User: The target is a polymerase nucleotidyl transferase domain-containing protein from Cyanophyceae.

Target sequence: MNINQLIQEKREEIIMIAAKHGASNLRIFGSVARGEADENSDLDLLIDYDSKKRSPWFPLRLIRELETLLGCKVDIVTEQGLKDRIKERVLQEAMRL

Starting minibinder: MPKRLKKRMIKALEKLGFSAEAFEVLEKMARTGAVSPEARRDIRDLLRYLKKHVDDEDLIEDFAEFLDAILAQ

Modelled complex:
Amino acid sequence: MNINQLIQEKREEIIMIAAKHGASNLRIFGSVARGEADENSDLDLLIDYDSKKRSPWFPLRLIRELETLLGCKVDIVTEQGLKDRIKERVLQEAMRL
Amino acid sequence: MPKRLKKRMIKALEKLGFSAEAFEVLEKMARTGAVSPEARRDIRDLLRYLKKHVDDEDLIEDFAEFLDAILAQ
Repeated sequence: MNINQLIQEKREEIIMIAAKHGASNLRIFGSVARGEADENSDLDLLIDYDSKKRSPWFPLRLIRELETLLGCKVDIVTEQGLKDRIKERVLQEAMRL
Repeated sequence: MPKRLKKRMIKALEKLGFSAEAFEVLEKMARTGAVSPEARRDIRDLLRYLKKHVDDEDLIEDFAEFLDAILAQ
């Protein structure tokens, strides 16, 4: 299956699920953004969040819901949570979802 | 748990975007033994997430011991 096609078909649902959890400004990075993804690749998302809306389990339940929706592994990070050594590269390659 | 270790755990969670309340929720579960089936799943997902995003392997081992103790209840 083409992960890019799946993301585009589910785009509005992904955004709606993320908003339910207080997440916005979803950006794709990593192998999917670079066009290097295969069937075992994670979907890597960089997000903003509303600290007033998130639960103690954020972003874990958002990850779980998106994995159920998409049928692939999903990882979610914020800019604050990015490791310093990869932050510049991630921000440069990130593509708005 | 030693106070210094607790502070390191809280710092790691906050850096990753977890709420300030997250560690308090875990401590309550450890103290009371009240852990729902859904919370057990969340704890396992938390450990998986920490292993991917935290570089400090000693801290991860300490997290795993803490979280596994909660799950063993």

Reply: All structures and binding outcomes here are computed, not measured.

User: Do the binder substitutions glutamate 38 to aspartate, arginine 41 to leucine and aspartate 45 to phenylalanine make a better or worse binder?

Reply: Neither; predicted binding stays comparable, so the starting design remains the baseline. In helix 3, Asp38 pairs with the target's Arg61 and Arg64, and Leu41 removes a like charge beside Arg64. Phe45 trades a salt bridge for wider packing, so gains and losses may cancel.

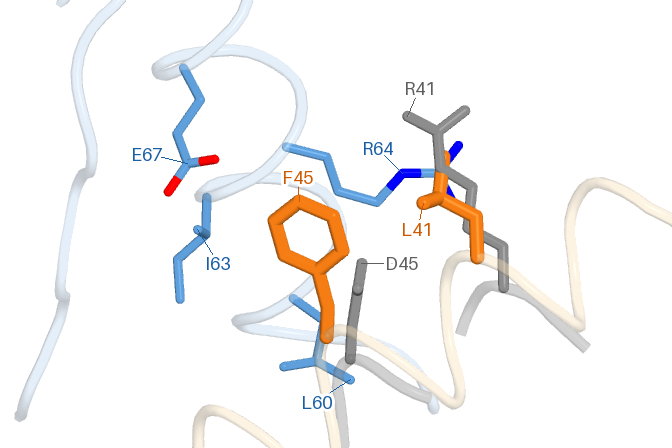
Aspartate 45 to phenylalanine and arginine 41 to leucine near target Leu60, Ile63 and Arg64, with old side chains gray, new ones orange and target residues blue. These views use one predicted model apiece and draw its polar contacts as dashes; the description keeps to bonds found in a majority of the models.

User: Do glycine 17 to alanine, leucine 26 to arginine, arginine 41 to asparagine and leucine 46 to phenylalanine weaken or strengthen the grip?

Reply: They weaken it, in the prediction. Ala17 and Arg26 add contacts, but Asn41 hardly reaches the target's Arg64, and binder Asp42 loses both salt bridges, a possible cause.

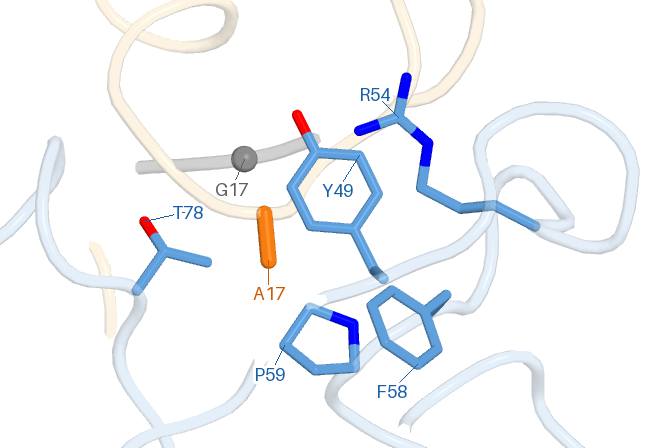
Glycine 17 to alanine near target Arg54, Phe58 and Pro59.

User: Would a mutant with leucine 16 to phenylalanine, lysine 28 to threonine, aspartate 42 to methionine and isoleucine 43 to threonine bind better or worse?

Reply: Better, as modelled, and it becomes the baseline. Phe16 rests on the target's Gly81, which leucine only grazed. Met42 gives up salt bridges but lies against the target's Trp57 and Arg64, while the threonines make little or no contact. Nonpolar packing may explain the gain, though no substitution is isolated.

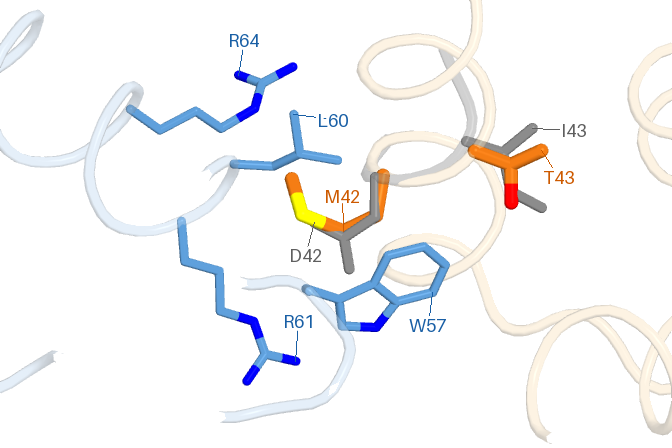
Aspartate 42 to methionine and isoleucine 43 to threonine near target Trp57 and Arg64.

User: Is the binder better or worse with alanine 22 to phenylalanine, arginine 41 to glutamate, aspartate 45 to tryptophan and tyrosine 49 to methionine?

Reply: Much worse, by prediction. Tyr49 packed against the target's Leu60 and Ile63 and hydrogen-bonded to its Ile76 backbone. Methionine loses that bond and most of the packing, perhaps outweighing Glu41's new salt bridge.

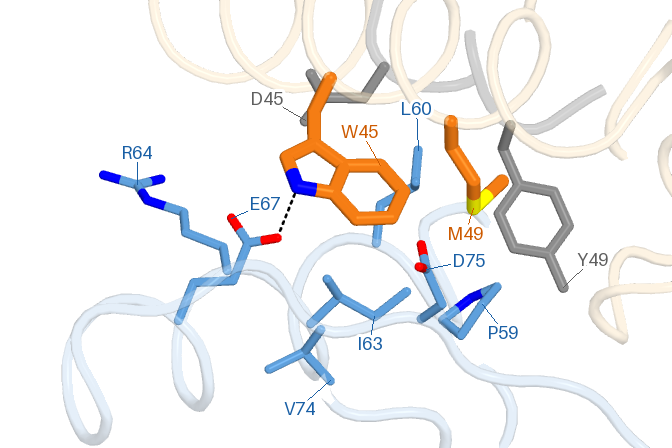
Tyrosine 49 to methionine and aspartate 45 to tryptophan near target Leu60 and Ile63.

User: How does the grip respond to alanine 22 to proline, glutamate 38 to aspartate, threonine 43 to methionine and leucine 46 to alanine?

Reply: It is predicted to weaken. Asp38 keeps its salt bridge, but Ala46 scarcely reaches the target's Leu60. Proline may distort helix 2, whose Leu26 and Met29 leave the target's Trp57.

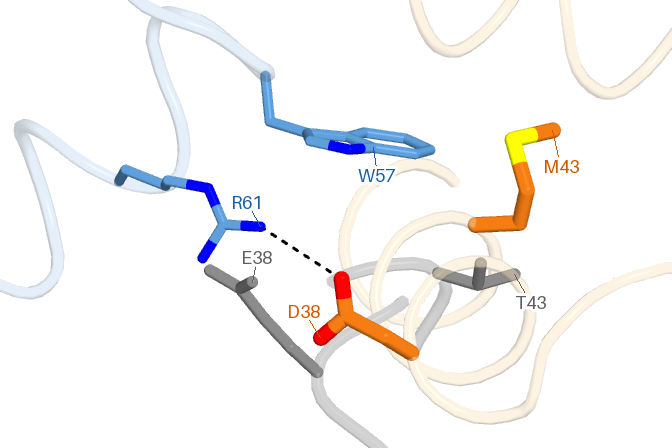
Glutamate 38 to aspartate and threonine 43 to methionine near target Trp57 and Arg61.

User: Would phenylalanine 18 to histidine, alanine 22 to tryptophan and alanine 39 to glutamate bind better or worse than the baseline?

Reply: Worse, as computed. All three touch the target's Trp57, but His18 loses phenylalanine's packing on target Pro59 and Leu60. That nonpolar patch probably suits a less polar ring.

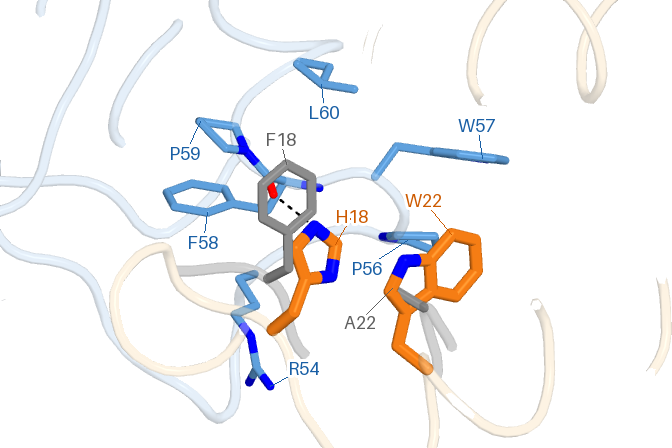
Phenylalanine 18 to histidine and alanine 22 to tryptophan near target Trp57, Phe58 and Pro59.

User: Do lysine 15 to serine, threonine 43 to leucine and leucine 46 to histidine make a better or worse binder?

Reply: A far worse one, in the prediction. Ser15 keeps the backbone bond to the target's Thr78 but loses its Gly81, and Leu43 makes no lasting contact. His46 puts a polar ring against the target's Leu60, a plausible mismatch.

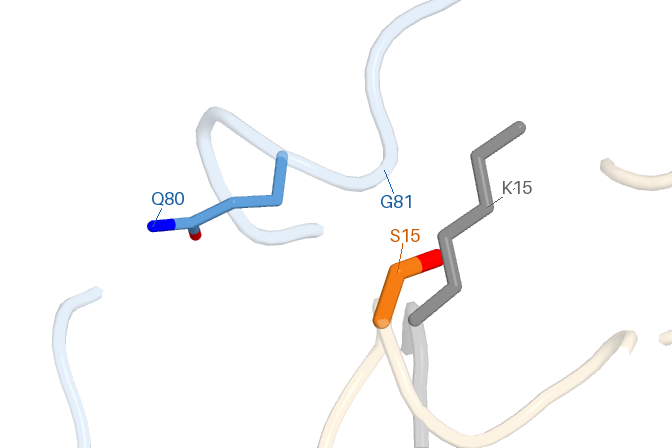
Lysine 15 to serine near target Gln80 and Gly81.

User: Do lysine 15 to tyrosine, glutamate 38 to phenylalanine, aspartate 45 to glutamate and lysine 52 to tyrosine loosen or tighten the grip?

Reply: They loosen the modelled grip greatly. Salt bridges to the target's Arg61, Arg64, Asp42 and Asp75 vanish, as does the backbone bond to its Thr78. The tyrosines' new hydrogen bonds apparently cannot compensate.

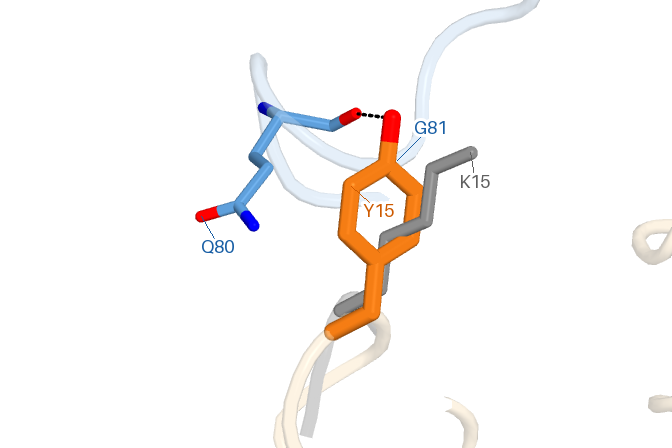
Lysine 15 to tyrosine near target Gln80 and Gly81.

User: Would the mutant with glutamate 14 to leucine, glutamate 38 to tyrosine and tyrosine 49 to arginine bind better or worse?

Reply: Far worse, by prediction. Arg49 keeps tyrosine's contacts and adds a salt bridge to the target's Asp75, so its contacts don't explain the drop. Tyr38 loses the salt bridge to target Arg61, and binder Leu26 and Leu46 lose packing, which may matter.

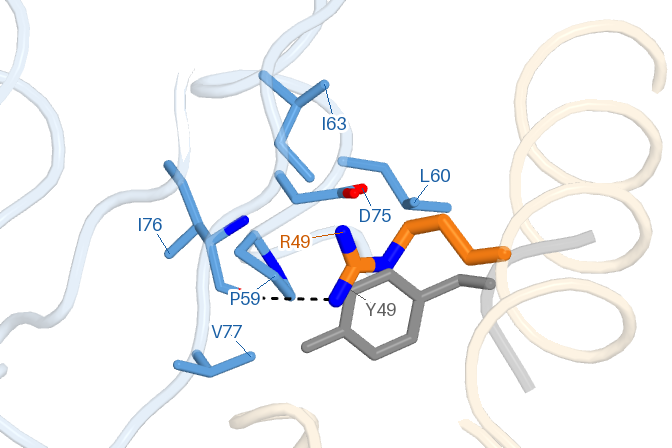
Tyrosine 49 to arginine near target Leu60, Asp75 and Ile76.

User: Is the binder better or worse with alanine 39 to asparagine, arginine 41 to phenylalanine and aspartate 55 to tyrosine?

Reply: Neither; predicted binding is similar, and the baseline stands. Asn39 hydrogen-bonds to the target's Trp57 and Phe41 removes a like charge, possibly offsetting the salt bridges to target Lys83 and Arg85 lost at position 55.

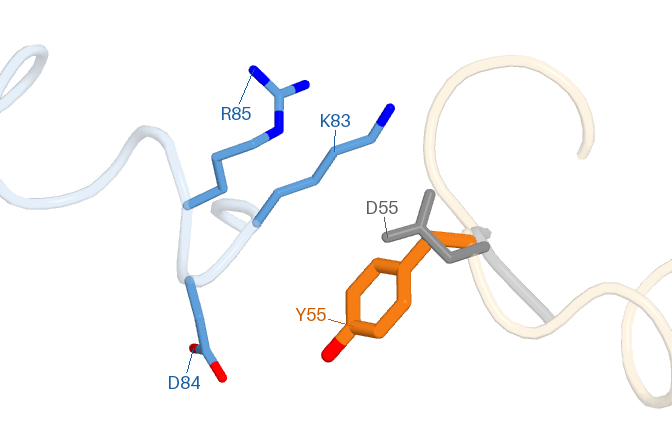
Aspartate 55 to tyrosine near target Lys83 and Arg85.

User: What happens to the grip with glutamate 14 to isoleucine, alanine 22 to valine, leucine 46 to phenylalanine and aspartate 55 to glutamate?

Reply: The predicted grip is essentially unchanged, so the baseline stays. Val22 and Phe46 add packing on the target's Trp57, while Glu55 touches its Lys83 without salt bridges. Phenylalanine at 46 thus seems tolerable here.

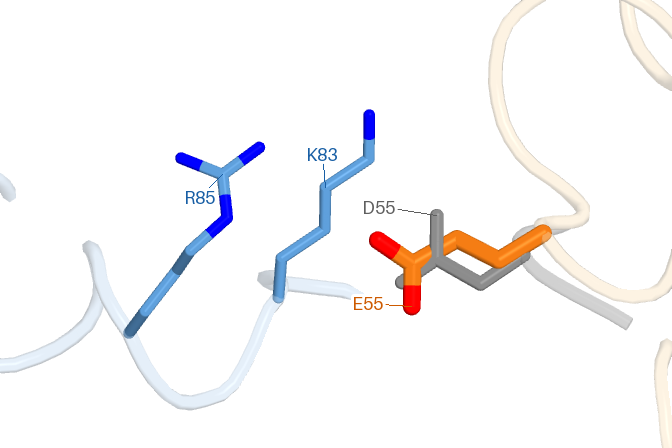
Aspartate 55 to glutamate near target Lys83 and Arg85.

User: Would phenylalanine 16 to lysine, leucine 46 to glutamate and tyrosine 49 to glutamate bind better or worse?

Reply: Far worse, as predicted, with no reliable bound arrangement. Charges replace three packing residues, two of which faced the target's nonpolar Leu60, where burying a carboxylate is probably costly.

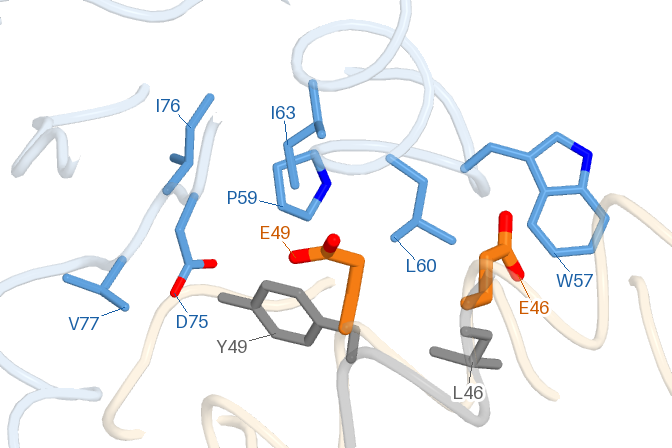
Tyrosine 49 and leucine 46 to glutamate, laid onto the baseline's pose near target Leu60 and Ile63.

User: Do glycine 17 to isoleucine, threonine 43 to tyrosine and aspartate 55 to glutamine improve or worsen the binder?

Reply: They worsen predicted binding greatly. Ile17 gains packing but loses the backbone bond to the target's Arg54, suggesting this loop has little room. Tyr43 meets the target's Trp57, while binder Leu26 and Met29 leave it.

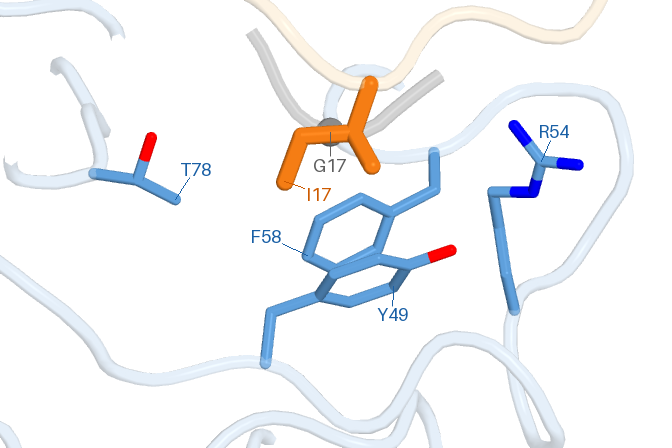
Glycine 17 to isoleucine near target Tyr49, Arg54, Phe58 and Thr78.

User: Is the grip weaker or stronger with phenylalanine 16 to tryptophan, alanine 22 to valine, glutamate 38 to leucine and methionine 42 to arginine?

Reply: Much weaker, as computed. Leu38 abandons the target's Arg61, and Arg42 sets a positive charge beside it. Repulsion replacing attraction probably outweighs Trp16's new hydrogen bond to target Gly81.

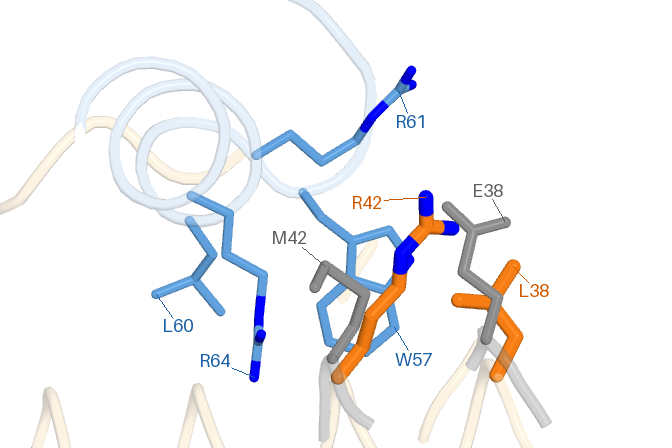
Methionine 42 to arginine and glutamate 38 to leucine near target Trp57 and Arg61.

User: Would a mutant with glycine 17 to isoleucine, arginine 41 to alanine, tyrosine 49 to proline and aspartate 55 to threonine bind better or worse?

Reply: Far worse, in the prediction, which finds no dependable placement. Proline removes Tyr49's ring and may kink helix 3, while Ile17 may crowd the loop.

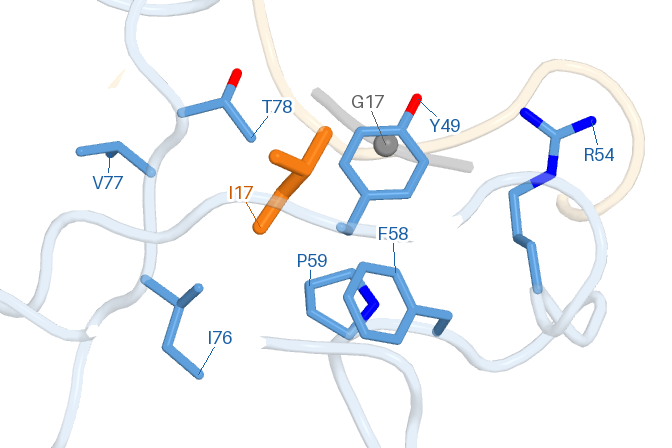
Glycine 17 to isoleucine near target Arg54, Phe58 and Thr78.

User: Do alanine 22 to methionine, lysine 52 to aspartate and aspartate 55 to glutamate make a better or worse binder?

Reply: A better one, by prediction, and it becomes the baseline. Met22 packs on the target's Trp57, where alanine met Pro56. Asp52 loses its predecessor's salt bridges to target Asp42 and Asp75, and Glu55 keeps only packing on Lys83. Methionine's flexible fit may help, but the contacts don't fully explain the gain.

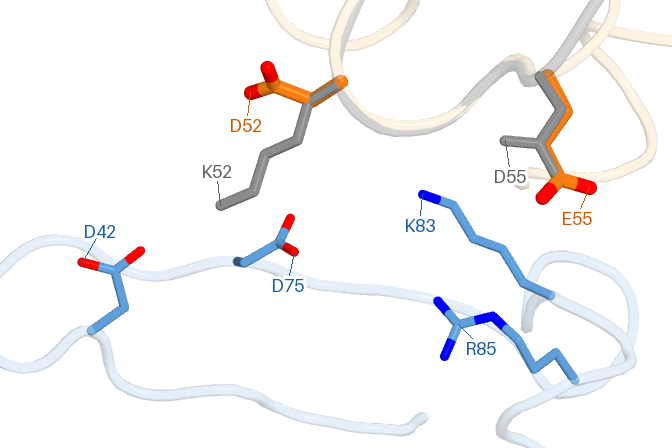
Lysine 52 to aspartate and aspartate 55 to glutamate near target Asp75, Lys83 and Arg85.

User: Which design is best overall, and what does this target want?

Reply: That last mutant, which is predicted to bind better than the start and has a confidently modelled interface: MPKRLKKRMIKALEKFGFSAEMFEVLETMARTGAVSPEARRMTRDLLRYLKDHVEDEDLIEDFAEFLDAILAQ

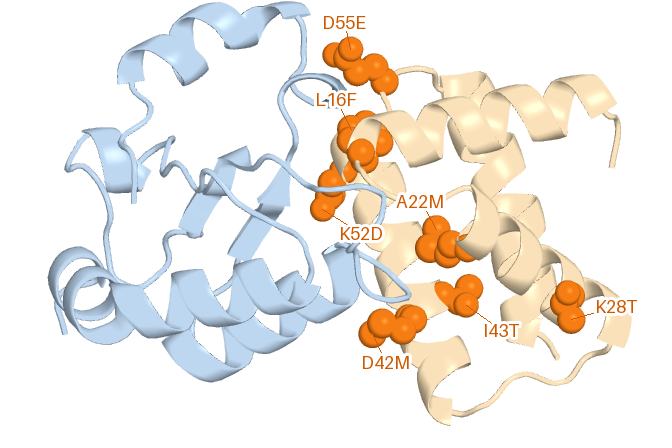
The final complex, with the target pale blue, the binder pale orange and side chains differing from the start as orange spheres.

The predictions favor nonpolar cover for the target's Trp57, here from binder Met22, Leu26, Met29 and Met42, and for its Leu60, from Phe18, Leu46 and Tyr49. They favor binder Lys15 and Phe16 against target Gly81, Gly17 bonding to the target's Arg54 through its backbone, Tyr49's hydrogen bond to target Ile76, and an acid at 38 facing target Arg61. Binder positions 41 and 55 look tolerant, and salt bridges at 52 and 55 dispensable.

Since substitutions came in groups, the warnings are inferences: avoid enlarging Gly17, replacing Tyr49, putting polar or tiny side chains at 18 or 46, adding helical prolines, or placing positive charge beside the target's Arg61.